Side-chain replacements in an antibody Fv against a Moorella HMA domain-containing protein

The target is an HMA domain-containing protein from Moorella: MSWYSQQARGCLQRQLQNLQYGYTSENRQVTMTLIISDMKTDEDCQKIGNTLRNLPGVVSVNIIPGYRRVTVTYNLPQMNLETIGYHITRLGYHYIQKA

The starting Fv, with its heavy chain (HC) and light chain (LC) each numbered sequentially, is: VH: QVQLVESGGGVVRPGRSLRLSCAASGFTFSRYGMNWVRQAPGKGLEWVAYIDDGGSQKYYRDSVKGRFTISRDDSKNTLYLQMNSLRTEDTAVYYCARDETEEGEGGVPPFPFLVWGLGTTVTVSS VL: DIVMTQSPLSLSVTPGEPASISCRSSQSVQSSNGSNYLDWYLQKPGHSPQLLIYLASNRASGVPDRFSGSGSGTEYTLKISRVEAEDVGVYYCMQHLYLPATFGQGTKLEIK

Computed backbone of the complex, before any changes:
Amino acid sequence: MSWYSQQARGCLQRQLQNLQYGYTSENRQVTMTLIISDMKTDEDCQKIGNTLRNLPGVVSVNIIPGYRRVTVTYNLPQMNLETIGYHITRLGYHYIQKA
Amino acid sequence: QVQLVESGGGVVRPGRSLRLSCAASGFTFSRYGMNWVRQAPGKGLEWVAYIDDGGSQKYYRDSVKGRFTISRDDSKNTLYLQMNSLRTEDTAVYYCARDETEEGEGGVPPFPFLVWGLGTTVTVSS
Amino acid sequence: DIVMTQSPLSLSVTPGEPASISCRSSQSVQSSNGSNYLDWYLQKPGHSPQLLIYLASNRASGVPDRFSGSGSGTEYTLKISRVEAEDVGVYYCMQHLYLPATFGQGTKLEIK
């Protein structure tokens, strides 16, 4: 088993455990990935990232520019995906939700 | 010069359908997101639906989800609202409104309702 | 949904006198970097709404400087320093930080 495979599995397992333990109340953290194909420049990434990180209830934003992906972690019910998507759209970007 | 004109309103019975149109002129329609906002008689304003430039993203208020469909035809500079299964509470003047996409101070689009149409009246009564 | 509550709901003002309209949101409509996603609209009798103030305090193009907006978080105020006859109509606050965008119930301004 390669060093990379072990590191990836360990990281994923901790994330899943945290999600399971977080479901005991109305305030739940959700992590979702969006594909934004027109996020092409460093400026695009900065605009999207800055806007999303400043929304109430958004915990973290991870952007992988080479894959045109934005992973957002947010607290329900304070924030929801429709509101996050709306703010991306009003910046002039187009997204699809990755399952 | 910049103008939005709604049409297609009328009087219908509950359960029927209507299609509203909003004709745009004086600007490049395809570059803007668009909204429908309604106002019941003697009441305040209520957002109904949004469609982005290009038509790939659509958002609706909960009370109209599954019944109303927002759409656009950029070759005709026209916004549409297909309203199915109409209810008496859908009675209102319906406005289309242009979303502003230019960044304001601080990099934030400043407001969602810059240019408003004239309104078209929908009455749903038995 | 974010409830926007306006006060007063009706206002009768002598021309040349000031007016003040408040708007309270059921939760903060201010982003973490301090942007207030709160706009003010005027609907004159028989007309479509028109934008007056955006992002709490910025006047839209062509709006007279007697209109001013202020506030943050959950409390916002629209002030008219000297009311004129053309200012008659219904004033709405509106938040667009959360979807759905929501309006206050309106404040009717009349001339005494």

All structures and binding effects described here are computed predictions rather than laboratory measurements.

The first candidate changes LC histidine 96 to leucine. In the starting design, the current lead, this CDR-L3 histidine lightly touches target Tyr86, His87 and Arg90. With the replacement, binding is expected to decrease sharply. No reliable bound structure emerges, but the loss suggests that even these light contacts depend on the histidine's shape or polarity.

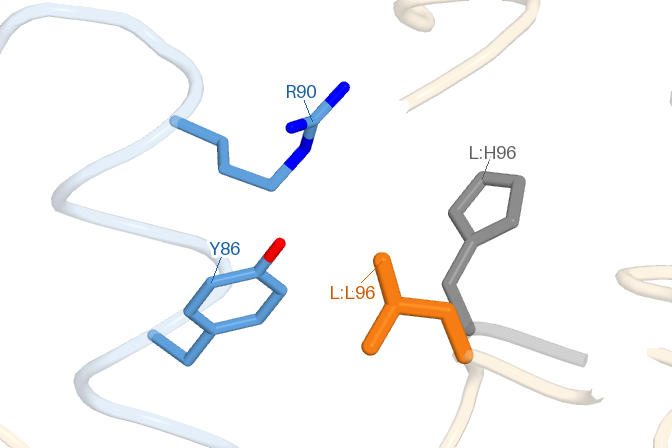
LC histidine 96 to leucine, with the old side chain in gray, the new one in orange, and target Tyr86 and Arg90 in blue. Only one of the repeated predictions is pictured each time, with dashes for its possible hydrogen bonds; the text goes by what most predictions agree on, which may be fewer bonds.

The next candidate changes LC leucine 97 to tryptophan. This CDR-L3 leucine rests against target Pro56, and its backbone hydrogen-bonds to target His87. The predicted effect on binding is strongly negative. The Fv cannot be placed with confidence, possibly because the bulky indole fits poorly in a space that suits leucine.

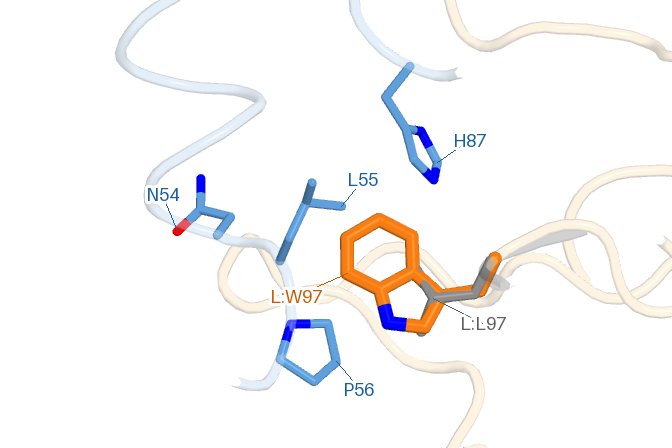
LC leucine 97 to tryptophan, overlaid on the earlier design's pose, with target Asn54, Leu55, Pro56 and His87.

Three replacements come together: HC tyrosine 50 to serine, HC phenylalanine 111 to methionine and LC leucine 99 to asparagine. HC Tyr50 in CDR-H2 lies against target Tyr86 and Thr89, HC Phe111 in CDR-H3 grazes target Arg90, and LC Leu99 in CDR-L3 contacts target Glu82, Thr83 and Tyr86. In this mutant, modelled binding is greatly diminished. Its contacts are uncertain and no one replacement can be blamed, though reduced packing around target Tyr86 is a plausible cause.

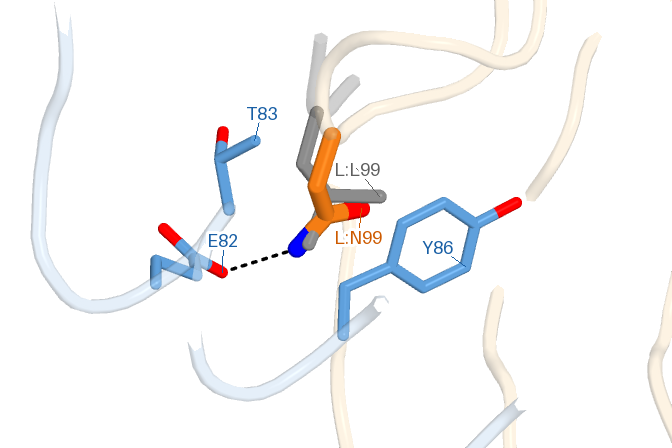
LC leucine 99 to asparagine, with target Glu82, Thr83 and Tyr86.

In CDR-H2, a candidate pairs HC aspartate 52 to glutamate with HC glutamine 57 to glycine. The aspartate sits against target Thr89, while the glutamine lies on target Tyr95 and hydrogen-bonds to its backbone and side chain. Once both are replaced, binding is expected to fall far below that of the current lead. There is no dependable pose. Glycine has no side chain to make the glutamine's bonds, which may account for part of the loss.

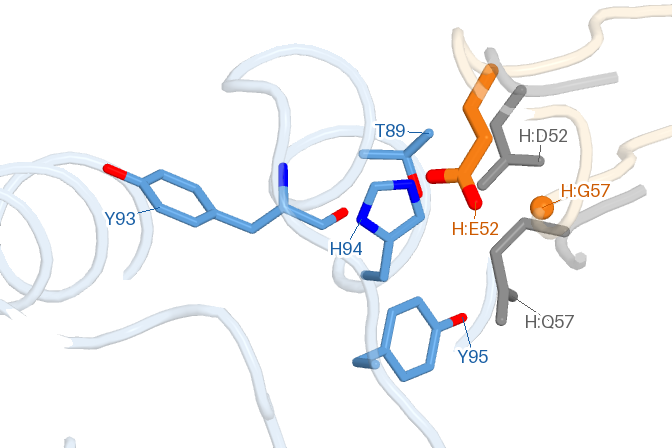
HC aspartate 52 to glutamate and HC glutamine 57 to glycine, with target Thr89, Tyr93, His94 and Tyr95.

Another candidate changes HC glutamine 57 to glutamate and HC proline 112 to alanine. The glutamine bonds to target Tyr95, and the CDR-H3 proline brushes target Tyr86 and Arg90. The computed effect on binding is negative, and the bound arrangement is unresolved. Glutamate keeps glutamine's shape but trades a hydrogen-bond donor for a charge, while alanine may loosen the loop. Either could be responsible.

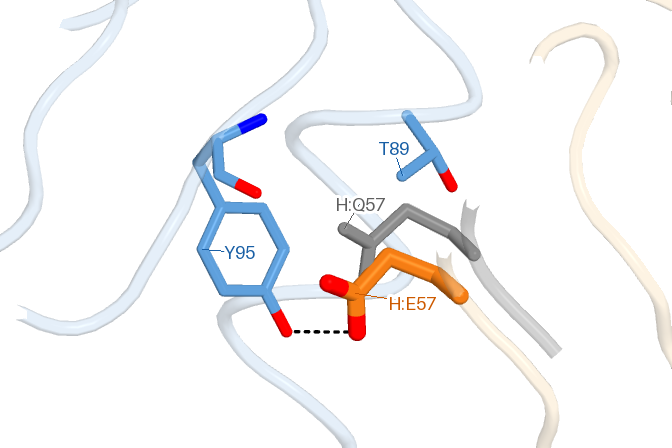
HC glutamine 57 to glutamate, with target Thr89 and Tyr95.

Next come HC phenylalanine 111 to tyrosine, LC asparagine 33 to glutamine and LC leucine 97 to glutamine. The phenylalanine just reaches target Arg90, the CDR-L1 asparagine leans on target Asn54, and the leucine covers target Pro56. This mutant's predicted binding is diminished. No trustworthy pose is found. A polar glutamine may be a poorer partner for the proline ring, but its effect cannot be separated from the others.

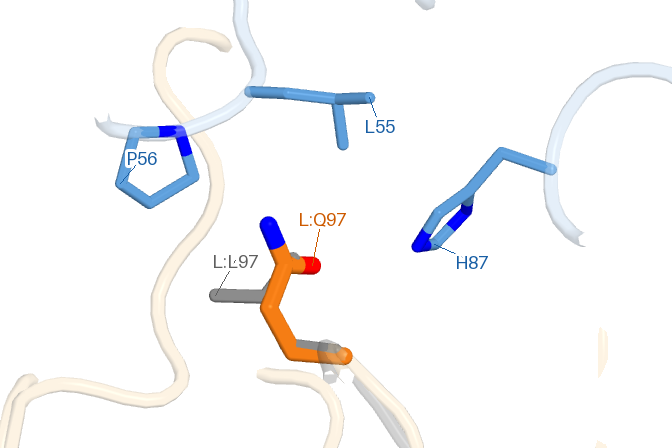
LC leucine 97 to glutamine, overlaid on the earlier design's pose, with target Leu55, Pro56 and His87.

The following candidate combines HC tyrosine 59 to leucine with LC histidine 96 to alanine. The CDR-H2 tyrosine packs against target Glu82 and Tyr86, and hydrogen-bonds to target Tyr95 and the target backbone at Gly85 and Tyr86. The histidine skims target Tyr86, His87 and Arg90. With both changed, binding is expected to drop steeply. The new contacts cannot be assigned, but neither new side chain can hydrogen-bond, which probably contributes.

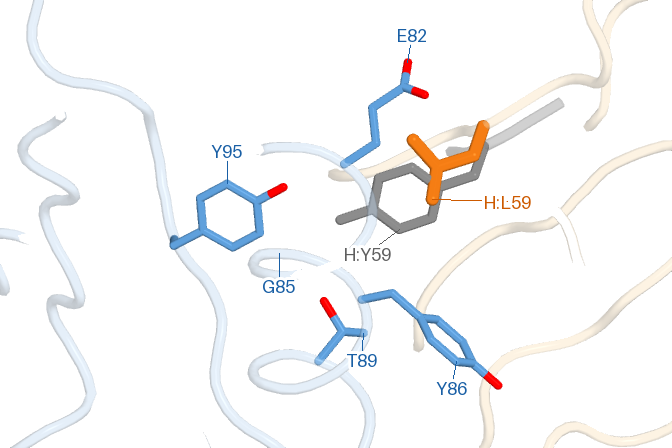
HC tyrosine 59 to leucine, with target Glu82, Gly85, Tyr86, Thr89 and Tyr95.

HC aspartate 99 to glutamate is tried with LC leucine 97 to serine. The CDR-H3 aspartate forms a salt bridge with target Arg90, and the leucine sits on target Pro56. The pair's predicted effect is strongly negative, with no convincing bound structure. The longer acid may misplace its charge, and serine may be too small and polar to cover the proline.

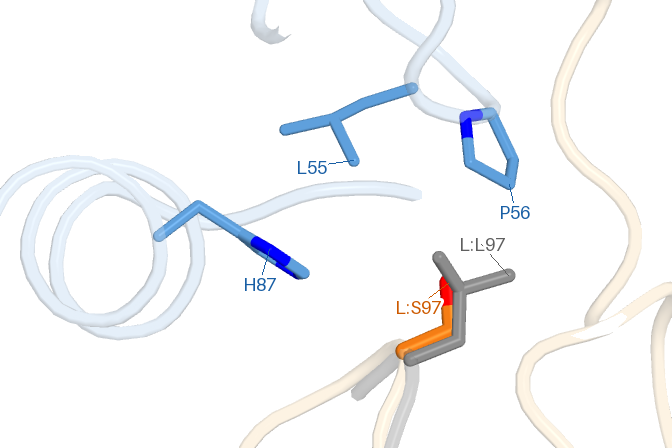
LC leucine 97 to serine, with target Leu55, Pro56 and His87.

HC aspartate 52 to glutamate is then tried alone, at the contact with target Thr89. Computed binding of this mutant is diminished. The pose is again uncertain, but with the charge unchanged, extra length is the likely problem. The loss is smaller than when HC glutamine 57 to glycine accompanies it, suggesting that the glycine carries its own cost.

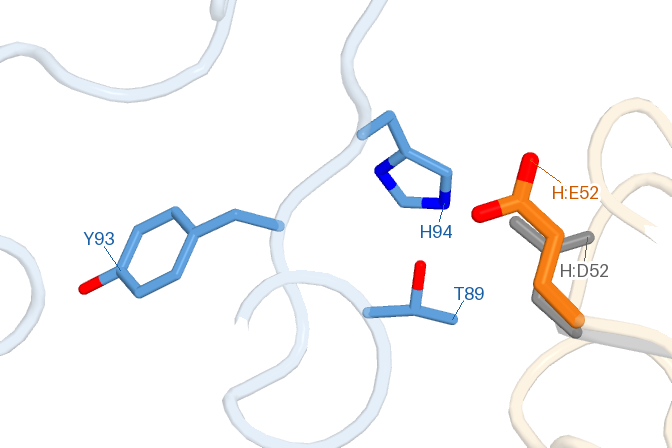
HC aspartate 52 to glutamate, with target Thr89, Tyr93 and His94.

The next candidate changes HC glycine 54 to serine in CDR-H2 and HC glutamate 100 to isoleucine in CDR-H3. Neither original residue touches the target consistently. With these replacements, binding is expected to increase, and the candidate becomes the current lead. HC Ser54 grazes target His94, HC Ile100 grazes target Arg90, and HC Asp99 gains a hydrogen bond to target Tyr86. The benefit may come from subtly repositioned loops, and cannot be assigned to either replacement alone.

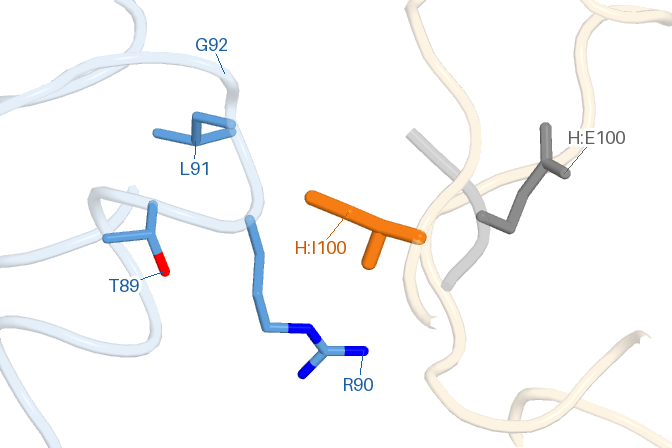
HC glutamate 100 to isoleucine, with target Thr89, Arg90, Leu91 and Gly92.

From this lead, a candidate changes HC serine 54 to threonine, at the light contact with target His94. The modelled effect on binding is negative. Threonine packs more fully on that histidine, but HC Tyr50 and HC Asp52 lose their respective hydrogen bond and packing with target Thr89, and HC Asp99 loses its bond to target Tyr86. The added methyl group seems to gain one contact by displacing others.

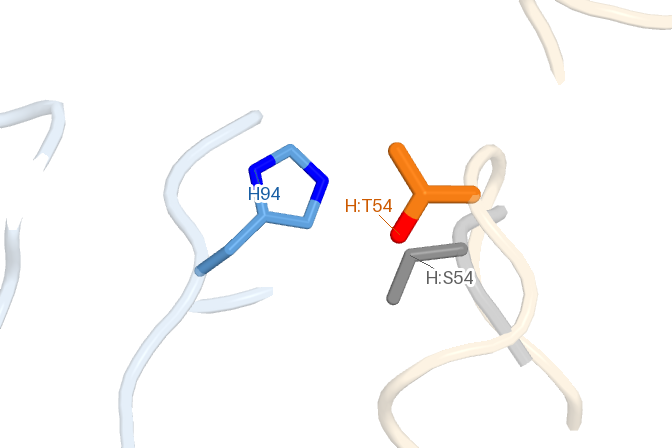
HC serine 54 to threonine, with target His94.

Another candidate changes LC histidine 96 to arginine. In the current lead, the histidine hydrogen-bonds to target Arg90 through both backbone and side chain. The mutant's predicted binding is diminished. The Fv adopts a different pose, in which LC Arg96 only brushes target Ile64 and Tyr67. A long, positive side chain probably sits poorly beside target Arg90 and, like leucine and alanine, cannot reproduce the histidine's compact polar fit.

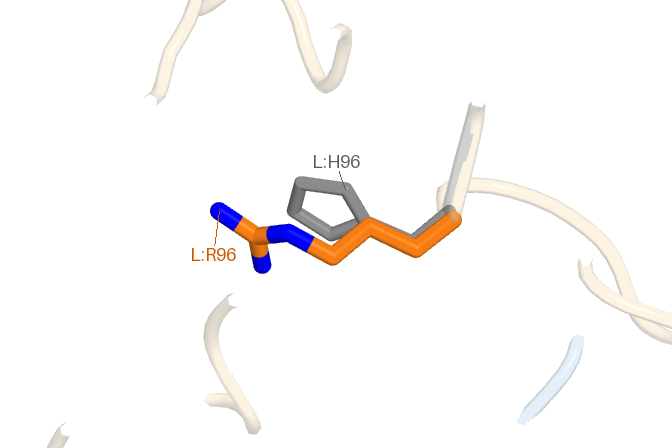
LC histidine 96 to arginine, with the old binder overlaid on the new pose and no target residue near enough to draw.

HC tyrosine 59 to serine is next paired with LC tyrosine 37 to alanine. HC Tyr59 lies against target Glu82 and Tyr86 and bonds to target Tyr95, while LC Tyr37 in CDR-L1 rests on target His87. Once both are replaced, binding is expected to decrease greatly. HC Ser59 touches and hydrogen-bonds to target Glu82 only, and LC Ala37 has no lasting contact. Elsewhere, HC Glu102 gains a salt bridge to target Lys47 and packing with target Leu91, and LC Ser32 settles against target Asn54. These gains apparently cannot make up for two aromatic rings.

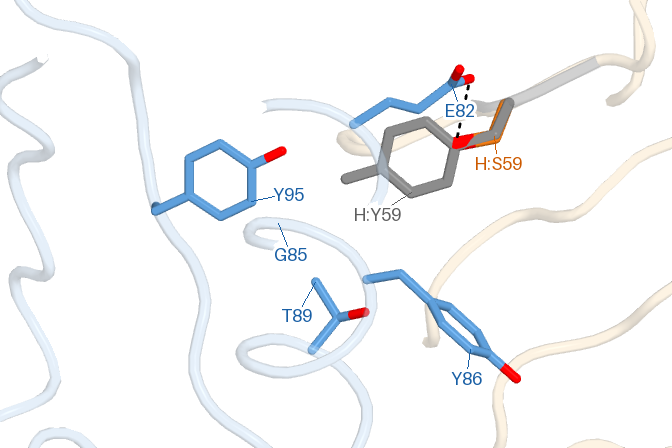
HC tyrosine 59 to serine, with target Glu82, Gly85, Tyr86, Thr89 and Tyr95.

The following candidate changes HC proline 112 to glutamine, LC asparagine 33 to serine and LC tyrosine 37 to leucine. The proline skims target Tyr86 and Arg90, the asparagine meets target Asn54, and the tyrosine meets target His87. The predicted effect is strongly negative, and no pose is well supported. Losing the ring at LC position 37 may matter, as it may with alanine, although neither candidate isolates it.

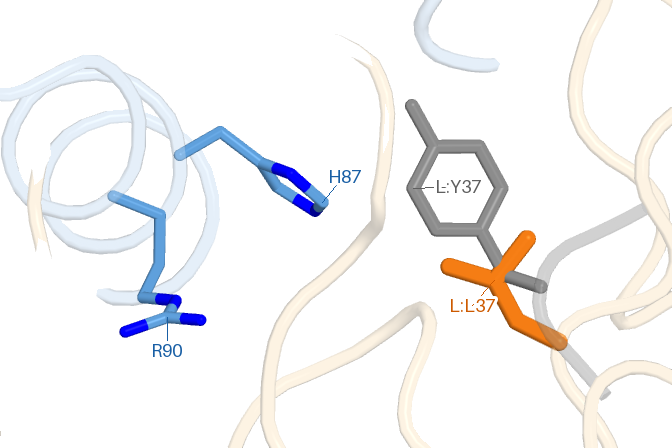
LC tyrosine 37 to leucine, with target His87 and Arg90.

Next are HC isoleucine 100 to glutamate, which restores the starting residue, LC serine 31 to threonine in CDR-L1, and LC tyrosine 98 to phenylalanine in CDR-L3. The isoleucine grazes target Arg90, the serine lies against target Asn54, and the tyrosine covers target Pro56 and Met79. In this mutant, predicted binding is greatly enhanced, and all three replacements pass into the current lead. Each new residue keeps the same partners, and LC Ser32 loses a hydrogen bond to the backbone of target Asn54, so the contacts do not explain the gain. Phenylalanine may better suit the nonpolar proline and methionine, but its share is unknown.

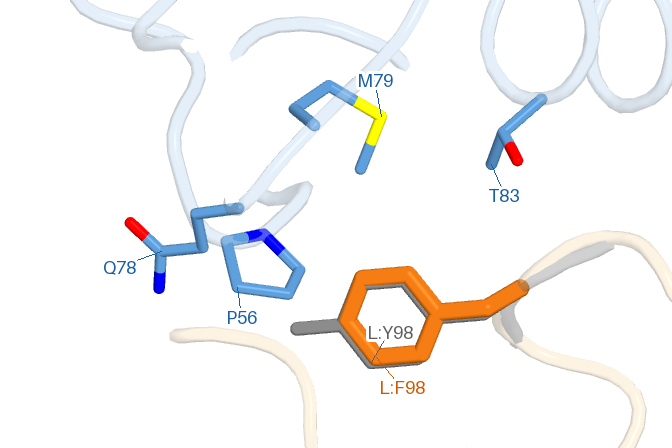
LC tyrosine 98 to phenylalanine, with target Pro56, Gln78, Met79 and Thr83.

A single replacement follows, LC alanine 101 to leucine, at a CDR-L3 position with no consistent target contact. With leucine there, binding is expected to increase, and this candidate becomes the current lead. LC Leu101 reaches target Tyr86, and HC Glu102 gains a backbone-to-backbone hydrogen bond with target Arg90. The larger hydrophobic side chain probably fills space beside the tyrosine ring that alanine leaves empty.

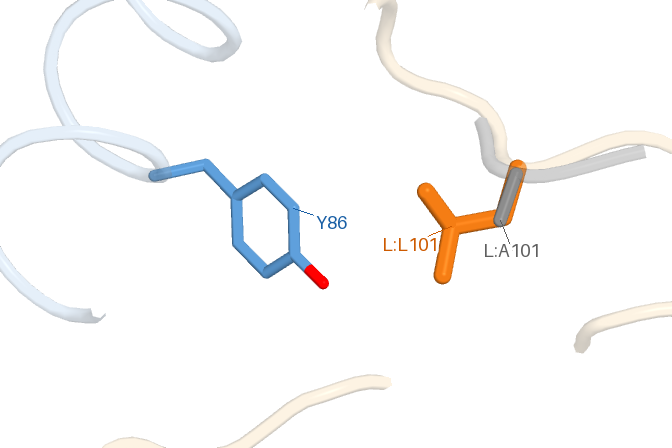
LC alanine 101 to leucine, with target Tyr86.

Another candidate changes HC glutamate 103 to tyrosine in CDR-H3, where the glutamate makes no stable contact with the target. The computed effect on binding is about neutral, so the current lead is kept. The tyrosine does lie against target Leu91, but this contact may be too peripheral to add much.

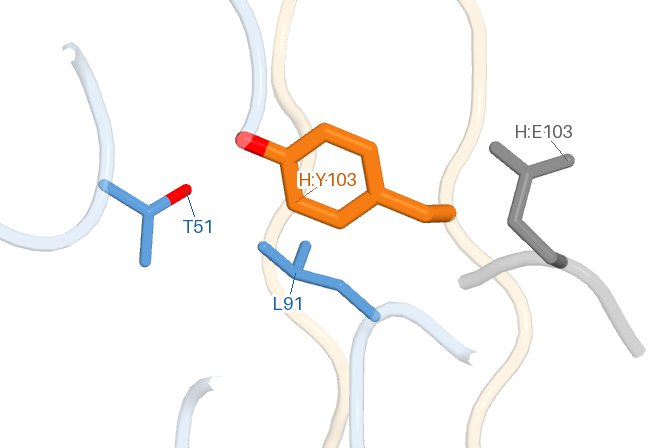
HC glutamate 103 to tyrosine, with the old binder overlaid on the new pose, beside target Thr51 and Leu91.

The next candidate changes HC aspartate 99 to isoleucine. The aspartate forms a salt bridge with target Arg90 and a hydrogen bond with target Tyr86. This mutant's modelled binding is greatly diminished. Isoleucine finds no lasting partner, the pose shifts, and HC Glu102 loses its backbone bond to target Arg90. The carboxylate likely anchors CDR-H3 in a way that a hydrocarbon side chain cannot.

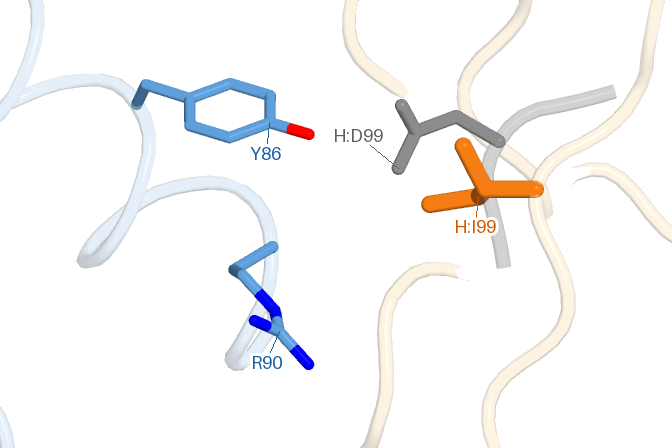
HC aspartate 99 to isoleucine, with target Tyr86 and Arg90.

The best design overall carries HC glycine 54 to serine, LC serine 31 to threonine, LC tyrosine 98 to phenylalanine and LC alanine 101 to leucine, with HC Glu100 as at the start. It is predicted to bind far better than the starting Fv, and its interface is modelled with confidence.

Its sequence is: VH: QVQLVESGGGVVRPGRSLRLSCAASGFTFSRYGMNWVRQAPGKGLEWVAYIDDSGSQKYYRDSVKGRFTISRDDSKNTLYLQMNSLRTEDTAVYYCARDETEEGEGGVPPFPFLVWGLGTTVTVSS VL: DIVMTQSPLSLSVTPGEPASISCRSSQSVQTSNGSNYLDWYLQKPGHSPQLLIYLASNRASGVPDRFSGSGSGTEYTLKISRVEAEDVGVYYCMQHLFLPLTFGQGTKLEIK

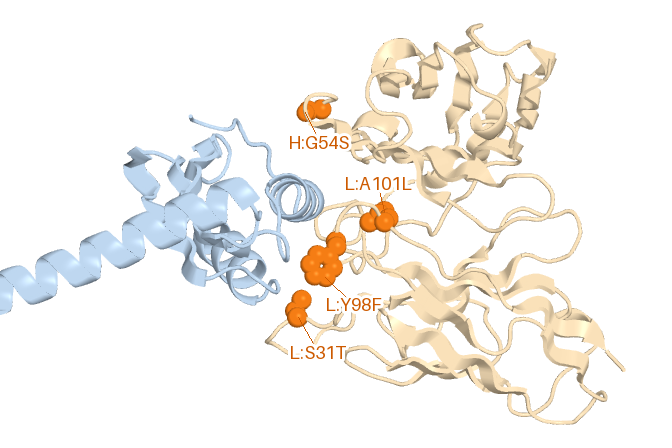
The whole final complex, with the target in pale blue, the binder in pale orange and the side chains that differ from the start as orange spheres.

The predictions favor a binder that surrounds the target helix carrying Tyr86, His87, Thr89 and Arg90. Target Tyr86 takes aromatic and leucine packing from HC Tyr50, HC Tyr59, LC Leu99 and LC Leu101, while LC Tyr37 supplies a ring for target His87. Target Arg90 is best met by a short acid, HC Asp99, and a compact polar ring, LC His96. Nonpolar LC Leu97 and LC Phe98 suit the patch at target Pro56 and Met79. Around this core, the favored contacts are polar: HC Gln57 with target Tyr95, HC Asp52 with target Thr89, HC Asp53 with target His94, HC Lys65 with target Glu82, and CDR-L1 with target Asn54. Single replacements support the choices at HC 52, 54 and 99 and LC 96, 97 and 101, while the rest depend on combined replacements or modelled contacts.

The predictions disfavor removing the acid or adding a positive charge near target Arg90, enlarging HC Asp52, HC Ser54 or LC Leu97, and combinations that strip aromatic rings from the interface. They favor keeping those anchors, making modest changes around them, and extending a small side chain where it can reach target Tyr86.